# An antibody Fv against an AsnC/Lrp ligand-binding domain

The surface covered by this antibody was a patch of helices and loops bordered by short stretches of strand, rich in carboxylates, with a lysine, a histidine and several aliphatic side chains among them. It belonged to an AsnC/Lrp transcription regulator ligand-binding domain-containing protein from Pseudomonadota.

Target sequence: MQTIFVMVKCQLGKAYDVAAAAVDKLDHVSEVYSISGQHDLMMKCTLDDDMDIGHFVTSELQLIDGITDTFTLITFNAFT

Starting Fv: VH: EVQLVQSGAEVKKPGASVKVSCKASGYSSLGRRTHWVRQAPGQGLEWIGGIRPLIGLTFYRRKFQGRVTMTADTSTSTVYMELSSLRSEDTAVYYCARTGSGPLESLAYWGQGTLVTVSS VL: DVQVTQSPSSLSASVGDRVTITCRSSQSVDPSYGGNDLSWYLHKPGKAPQLLIYEASTRASGVPDRFSGSGSGTDFTLTISSLQPEDFATYYCQQYDSGTFTFGQGTKVEIK

In silico complex, binder last:
């Protein structure tokens, strides 16, 4: 399993709806947080090691209505 | 390509339990939501329930609540459905199925089916 | 609980005919977040079901152009524009709502 974080910018007033849809419909999204700054949500995604990260973001995550921008943080190590 | 391979046919007596396995291979097999659908002879498709293995969440049709248990072994990409207190009307072909890519709520990939026969 | 009713329960048609199957849900199908959560399947004896249409109107990969879906809200339609010999099957609609799936009772298409 590989972990990525995706910061998500939503249309005005859509952040709750986007978060709810991600939790309901995206199997690889494990946690969604409301955040401050230039993005509205932080999504923790847990992907299979053989999944294409770019394809997941464009073909699954970005299909949720109300998303205007995404920024993907690829991780290398978990310090736990 | 995702392929779903189910365990073989089962013959059970009333009151027994059955556990059917569904092993996924191919891309994106871990964490994908898996559903179970059955078809009794002469009947239509009936959704039993589903499991979202990444967070351990299960959804069971009310009719099966209390008789069905779904589990996942993410290390082997295998999902299990156990149905207890079997009755003759539980005789059916049991399918596992998975959703496709994206936020789509459709069953794009299907196992080959497992015939479960409940007879005295 | 969502109830999904198909019409007709069975039909007989000839090769080349236009066939229409309807699906009615007791609750509106919400088009948010990827469109309408309604799908159509083809099922032949001895084979696994096959996805034909998802999001009410989008054909699954490899599905011929003669299959089309339409509708919104509570009323949906599957149309086969020119029936072929391989289209003998039972057709099911399926609605998704908050983690649960509901299938219609099925429509058996028989050739004359």
């Amino acid at each position: 399993m590989q972990t990525i974080f995706v910061m998500v910018k939503c249309q005005l007033g859509k952040a709750y709806d986007v978060a709810a849809a991600a939790v309901d419909k995206l199997d690889h999204v494990s946690e969604v947080y409301s955040i401050s700054g230039q993005h509205d949500l932080m999504m923790k995604c847990t992907l299979d090691d053989d999944m294409d990260i770019g394809h997941f973001v464009t073909s699954e995550l970005q299909l949720i209505d109300g998303i205007t921008d995404t920024f993907t943080l690829i991780t290398f190590n978990a310090f736990t | 390509e995702v392929q779903l391979v189910q365990s073989g046919a089962e013959v059970k007596k009333p009151g027994a339990s059955v556990k059917v396995s569904c092993k996924a291979s191919g891309y994106s097999s871990l964490g994908r939501r898996t559903h179970w659908v059955r078809q009794a002879p002469g009947q239509g498709l009936e959704w039993i329930g589903g499991i979202r293995p990444l967070i351990g969440l299960t959804f069971y049709r009310r009719k099966f609540q209390g008789r069905v248990t779904m589990t996942a072994d993410t290390s082997t990409s295998t999902v299990y459905m156990e149905l207890s207190s079997l009755r003759s009307e539980d005789t059916a072909v049991y399918y596992c199925a998975r959703t496709g890519s994206g936020p789509l709520e459709s069953l794009a990939y299907w196992g080959q089916g497992t015939l479960v026969t409940v007879s005295s | 609980d969502v109830q999904v009713t198909q019409s007709p329960s069975s039909l007989s048609a000839s090769v080349g005919d236009r066939v229409t199957i309807t699906c009615r849900s007791s609750q509106s199908v919400d088009p948010s977040y990827g469109g309408n959560d309604l799908s159509w399947y083809l099922h032949k004896p001895g084979k696994a079901p096959q996805l034909l249409i998802y999001e009410a109107s989008t054909r699954a990969s490899g599905v011929p152009d003669r299959f089309s879906g339409s509708g919104s809200g509570t009323d949906f339609t599957l149309t086969i524009s020119s029936l072929q010999p391989e289209d003998f099957a039972t057709y099911y609609c399926q609605q998704y709502d908050s983690g649960t799936f509901t299938f219609g009772q099925g429509t058996k298409v028989e050739i004359k």

All structures and binding effects described here were inferred by computation, not observed in experiments. Antibody residues carry H: or L: for the heavy or light chain, and target residues have no prefix. Numbering runs sequentially along each chain. Each variant was built on and compared with the current lead, initially the starting Fv.

## 1. H:L30T + H:R32S

In CDR-H1, H:L30 rested against M1 and hydrogen-bonded through its backbone to D48, while H:R32 lay against H28 and formed a salt bridge with E60. With small polar residues at both positions, the variant was predicted to bind worse. It could not be placed reliably on the target. Losing the salt bridge was a plausible cause, but the two changes were not separated.

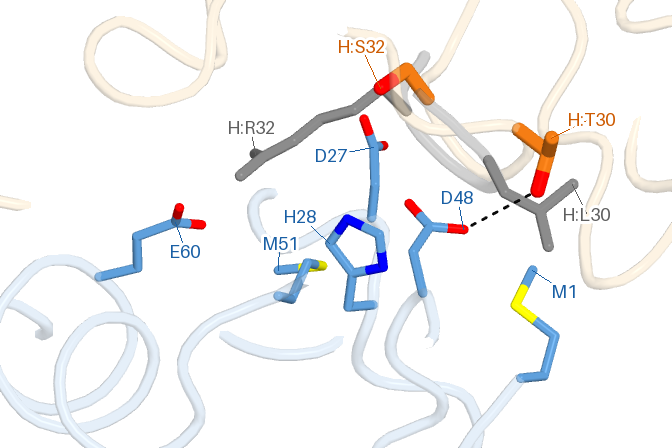
H:L30T + H:R32S near M1, H28, D48 and E60, with old side chains in gray, new ones in orange and target residues in blue. Throughout, dashed lines are the polar contacts of just the one model drawn; the discussion ignores those that don't recur across predictions.

## 2. H:R32K

This change kept the positive charge facing E60 but removed the guanidinium group beside H28. It was computed to be unfavorable, and no dependable binding mode emerged. Charge alone was apparently insufficient, perhaps because lysine lacks arginine's reach and flat, hydrogen-bonding tip.

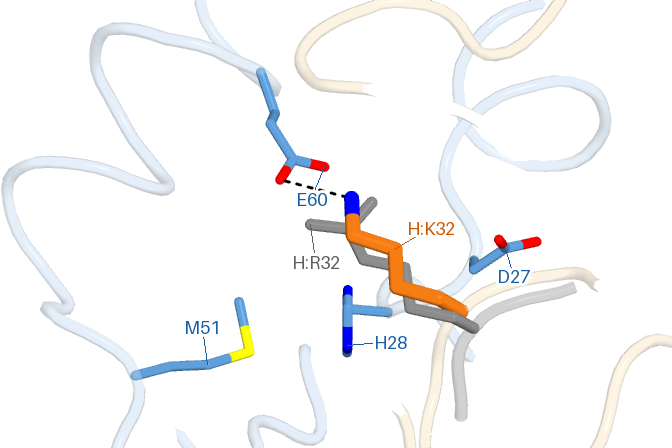
H:R32K with target residues D27, H28, M51 and E60.

## 3. H:T99N

H:T99, in CDR-H3, only grazed D27. Asparagine left predicted binding essentially unchanged and was not carried forward. It brushed D27 just as lightly, suggesting that neither small polar side chain contributed much.

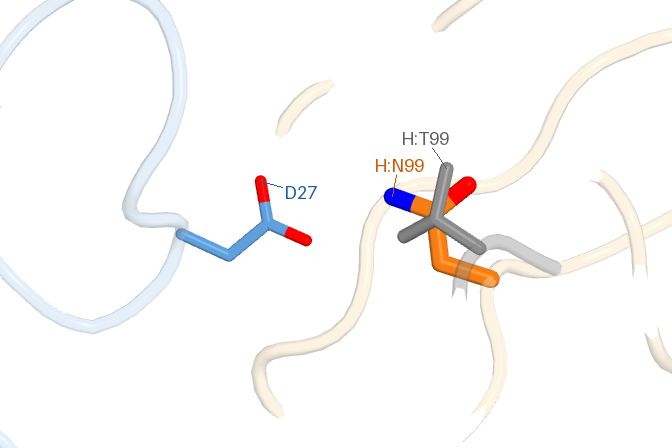
H:T99N beside target residue D27.

## 4. L:G34Y

The CDR-L1 glycine L:G34 made only glancing contact with L63. The tyrosine variant was predicted to bind worse, and its position on the target was uncertain. A large, rigid ring may have been hard to accommodate in this loop, though there were no reliable contacts to confirm that.

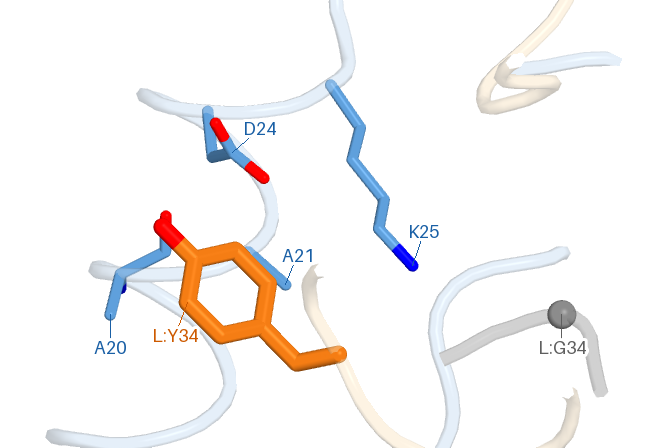
L:G34Y laid onto the earlier design's pose, with A20, A21, D24 and K25.

## 5. H:P103D

H:P103 of CDR-H3 nestled among K25, L26, E60 and L63. Aspartate here was computed to be unfavorable and gave no well-defined complex. It probably cost both nonpolar packing and proline's restraint on the loop, while bringing a negative charge close to E60.

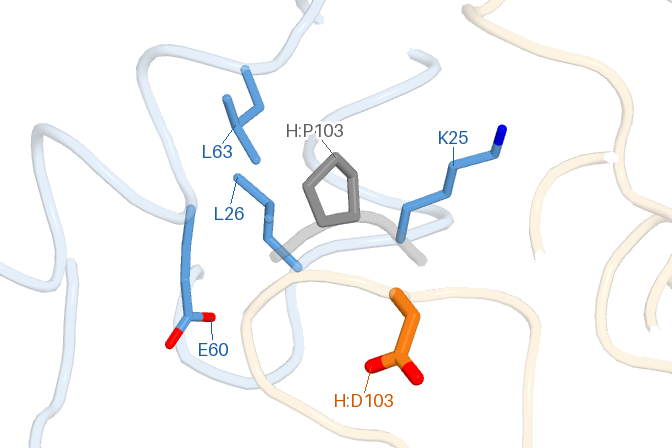
H:P103D superimposed on the earlier design's pose, with K25, L26, E60 and L63.

## 6. H:E105K + L:Y96R

H:E105 in CDR-H3 lay against K25, and L:Y96 in CDR-L3 both packed against D24 and hydrogen-bonded to it. Making both positions basic was predicted to worsen binding, and the model settled on no trustworthy arrangement. Repulsion from K25 or loss of the tyrosine's contacts could each have contributed.

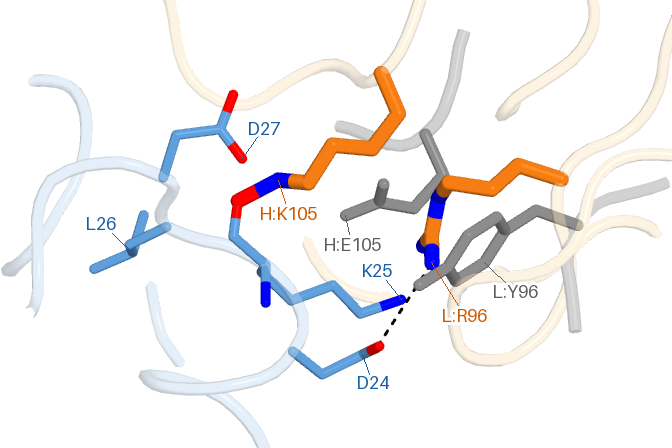
H:E105K + L:Y96R with target residues D24, K25, L26 and D27.

## 7. H:R32Y + L:S32W

Aromatic residues replaced H:R32, the partner of H28 and E60, and L:S32, a CDR-L1 residue with no persistent target contact. The pair was computed to be unfavorable, leaving the starting Fv as the current lead. The binding geometry was unresolved. Tyrosine could not have kept the salt bridge, but the tryptophan may also have done harm.

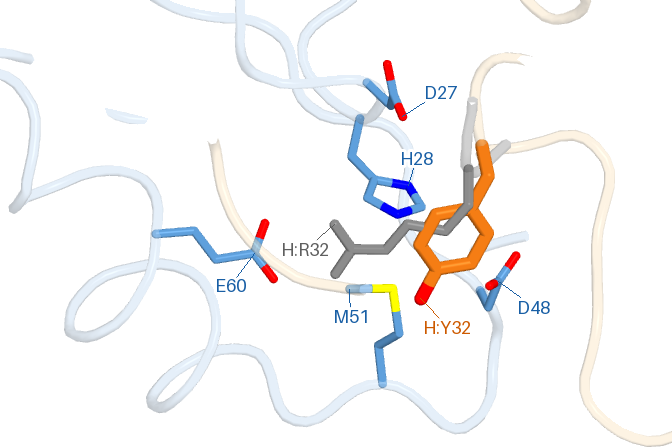
The H:R32Y change with D27, H28, D48, M51 and E60.

## 8. H:E105M

Despite their opposite charges, H:E105 packed against K25 without forming a salt bridge. With methionine there, the Fv was predicted to bind far better and became the current lead. H:M105 also packed against K25, while nearby H:P103 lost its contact with E60.

The contacts alone did not explain so large a gain. The site probably suited a neutral side chain lying along the lysine's hydrocarbon stem, which would avoid the cost of stripping water from a carboxylate next to an acidic surface.

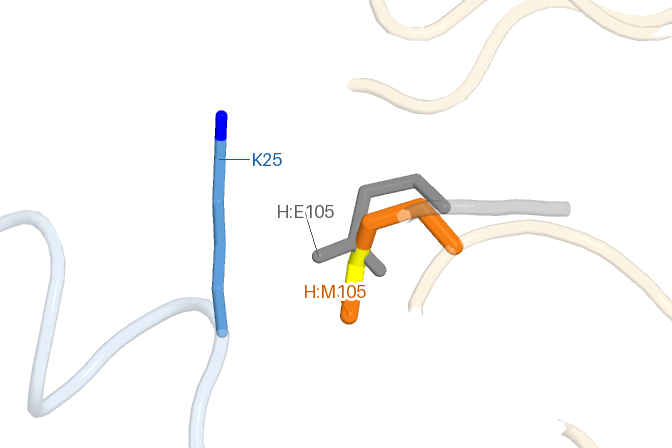
H:E105M beside target residue K25.

## 9. H:L104G

The neighboring CDR-H3 residue, H:L104, skimmed K25, L26 and E60. Removing its side chain was computed to be unfavorable. Glycine made no lasting contact with the target, so either those light touches mattered or the loop became too flexible.

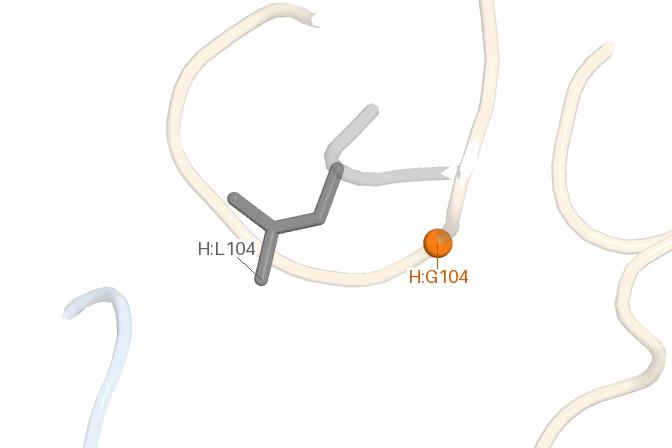
H:L104G with the old binder laid onto the new pose and no target residue close enough to draw.

## 10. H:L54G

In the current lead, H:L54 of CDR-H2 sat against M1, H28 and T46. The glycine variant was predicted to bind worse. That packing disappeared, H:I55 left S30, and H:R52 lost its hydrogen bonds to the backbone of V23 and L26, although it gained packing against D27. The leucine seemed to help seat the surrounding loop as well as covering its own patch.

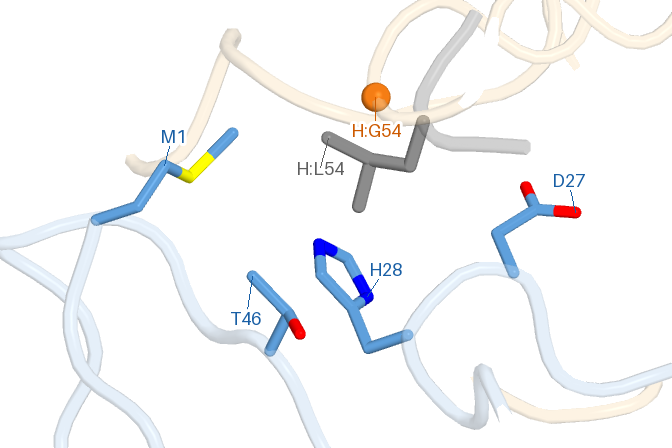
H:L54G with target residues M1, D27, H28 and T46.

## 11. H:R32H

H:R32 still spanned H28 and E60 when histidine took its place. The change was computed to be unfavorable. H:H32 packed against H28 and hydrogen-bonded to it, but the salt bridge was gone. Shorter and mostly neutral, histidine was presumably a poor partner for E60.

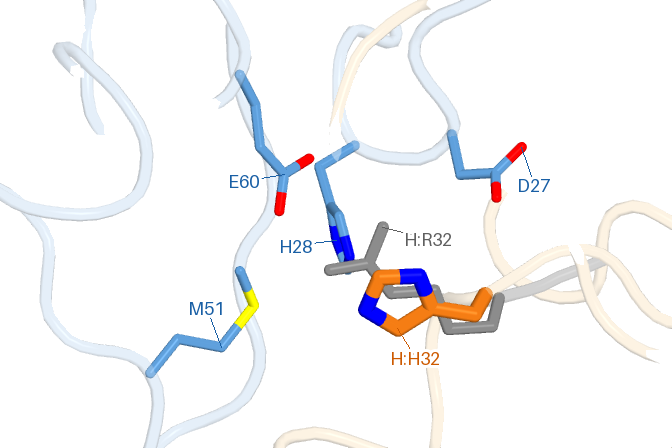
H:R32H with target residues D27, H28, M51 and E60.

## 12. H:L104Y

Here H:L104, with its marginal contacts to K25, L26 and E60, gave way to a larger aromatic residue. The variant was predicted to bind better and became the current lead, retaining H:E105M. H:Y104 packed against L63. Together with the glycine result, this suggested that the position rewarded a side chain large enough to reach that nonpolar surface.

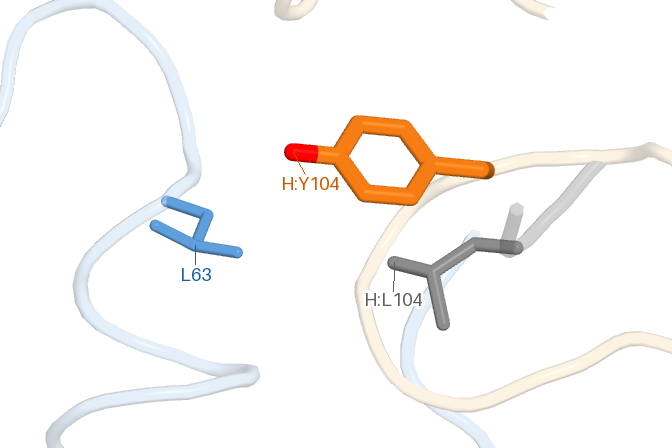
H:L104Y beside L63, with the old binder laid onto the new pose.

## 13. H:R32H

With H:Y104 now present, histidine again replaced the arginine that contacted H28 and E60. This time the Fv was predicted to bind far worse. Histidine kept only the packing against H28. In CDR-H2, H:R52 traded its salt bridge with D27 for a hydrogen bond to that residue's backbone, and H:L54 lost contact with H28. This spread of disruption to a second loop may have accounted for the larger penalty.

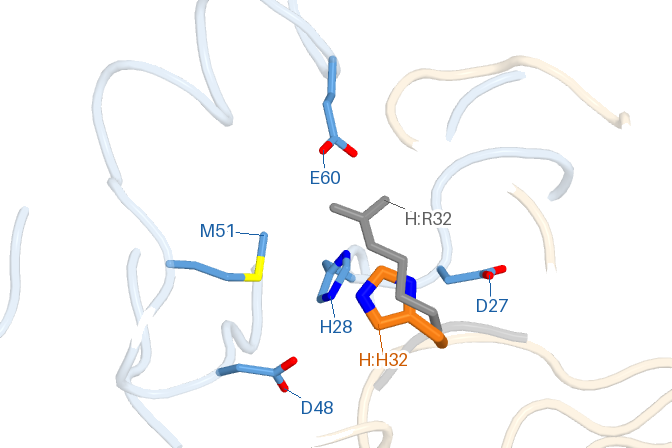
H:R32H among D27, H28, D48, M51 and E60.

## 14. L:Y96S

L:Y96 leaned on D24 and hydrogen-bonded to it. Serine, which keeps a hydroxyl but lacks the ring, was computed to be strongly unfavorable. It made no stable target contact. L:Y33 also lost its packing against A20 and A21, and the salt bridge from L:D37 to K25 broke, although the backbone of L:P31 gained a hydrogen bond to K25. The tyrosine's length and bulk appeared to help hold the light chain against this helix.

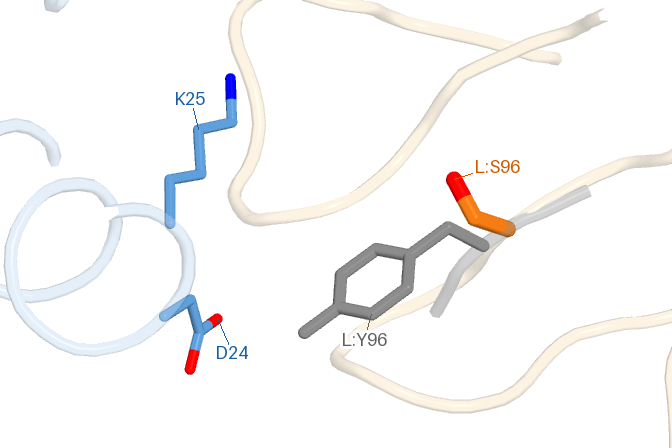
L:Y96S with target residues D24 and K25.

## 15. H:S28G + H:G31Y

In CDR-H1, H:S28 hydrogen-bonded to D50 and touched M51, while H:G31 made a backbone hydrogen bond to D48. The two changes together were computed to be favorable, and both were carried into the current lead.

H:G28 bonded to D50 through its backbone, and H:Y31 lay across H28, T46, L47 and D48. H:Y27 gained packing against M51 and a hydrogen bond to the backbone of D52, and H:R52 gained one to the backbone of V29. The new ring may have filled unused space while the glycine let the loop adjust, but neither change was tested alone.

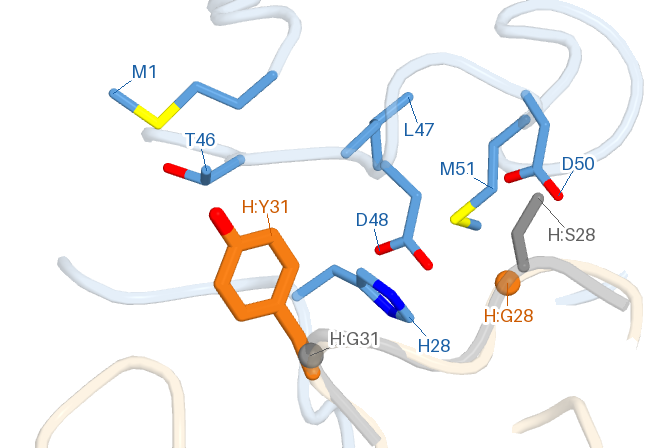
H:S28G + H:G31Y with H28, T46, L47, D48, D50 and M51.

## 16. H:R32H

In the remodeled CDR-H1, H:R32 retained its contacts with H28 and E60. Histidine was once more predicted to bind worse. It hydrogen-bonded to D27 instead, while H:Y31 lost its packing against D48 and the backbone of H:G102 lost its hydrogen bond to E60. A new polar contact again seemed unable to make up for the salt bridge.

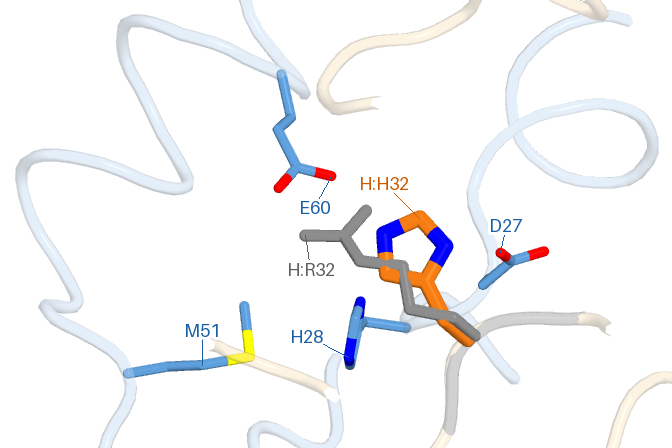
H:R32H near D27, H28, M51 and E60.

## 17. L:G34Q

In the current lead, L:G34 lay just within reach of D65. Glutamine was computed to be about neutral, so the glycine stayed. L:Q34 packed against A21, I64 and D65 and hydrogen-bonded to the backbone of D65. A flexible side chain may have fitted more easily than the earlier tyrosine, but the contacts did not explain the lack of a gain.

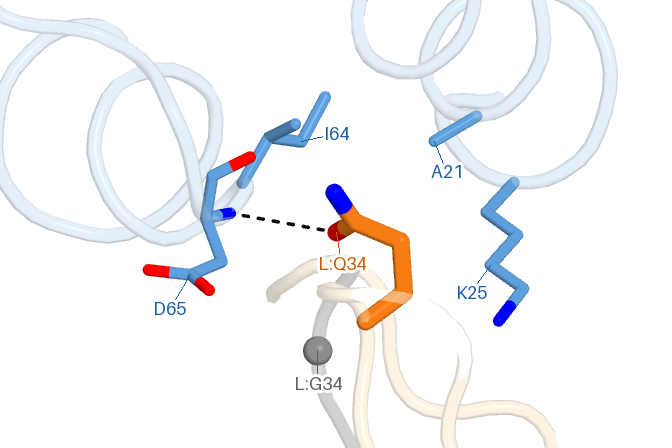
L:G34Q with target residues A21, K25, I64 and D65.

## The best design and what the target wants

The best design was variant 15, carrying H:S28G + H:G31Y + H:L104Y + H:E105M. It was predicted to bind far better than the starting Fv, and its interface was modeled with confidence.

Final Fv: VH: EVQLVQSGAEVKKPGASVKVSCKASGYGSLYRRTHWVRQAPGQGLEWIGGIRPLIGLTFYRRKFQGRVTMTADTSTSTVYMELSSLRSEDTAVYYCARTGSGPYMSLAYWGQGTLVTVSS VL: DVQVTQSPSSLSASVGDRVTITCRSSQSVDPSYGGNDLSWYLHKPGKAPQLLIYEASTRASGVPDRFSGSGSGTDFTLTISSLQPEDFATYYCQQYDSGTFTFGQGTKVEIK

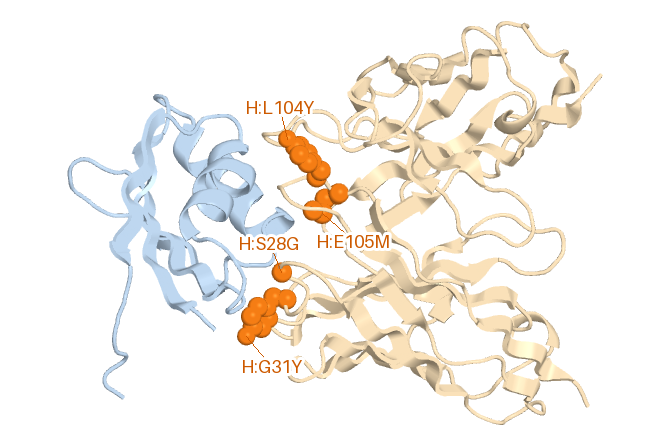
The whole final complex, with the target in pale blue, the binder in pale orange and side chains that differ from the start as orange spheres.

The predictions favored long side chains that met the target's carboxylates with suitable geometry. H:R32 paired with E60, and every variant that replaced it fared worse, even with lysine. L:Y96 engaged D24 in a way that serine could not. The modeled interface also included salt bridges from H:R33 and H:R52 to D27 and from L:D37 to K25, although those positions were never varied.

Around these polar anchors, the predictions favored uncharged packing: methionine at H:105 against K25, proline at H:103 and tyrosine at H:104 against L63, and leucine at H:54 over H28 and T46. Tyrosine at H:31, paired with glycine at H:28, extended that cover across L47 and D48.

They argued against acidic residues at H:103 or H:105, against trimming H:54 or H:104 to glycine, and against a tyrosine ring at L:34. The polar changes at H:99 and L:34 brought no predicted benefit, even where they added contacts.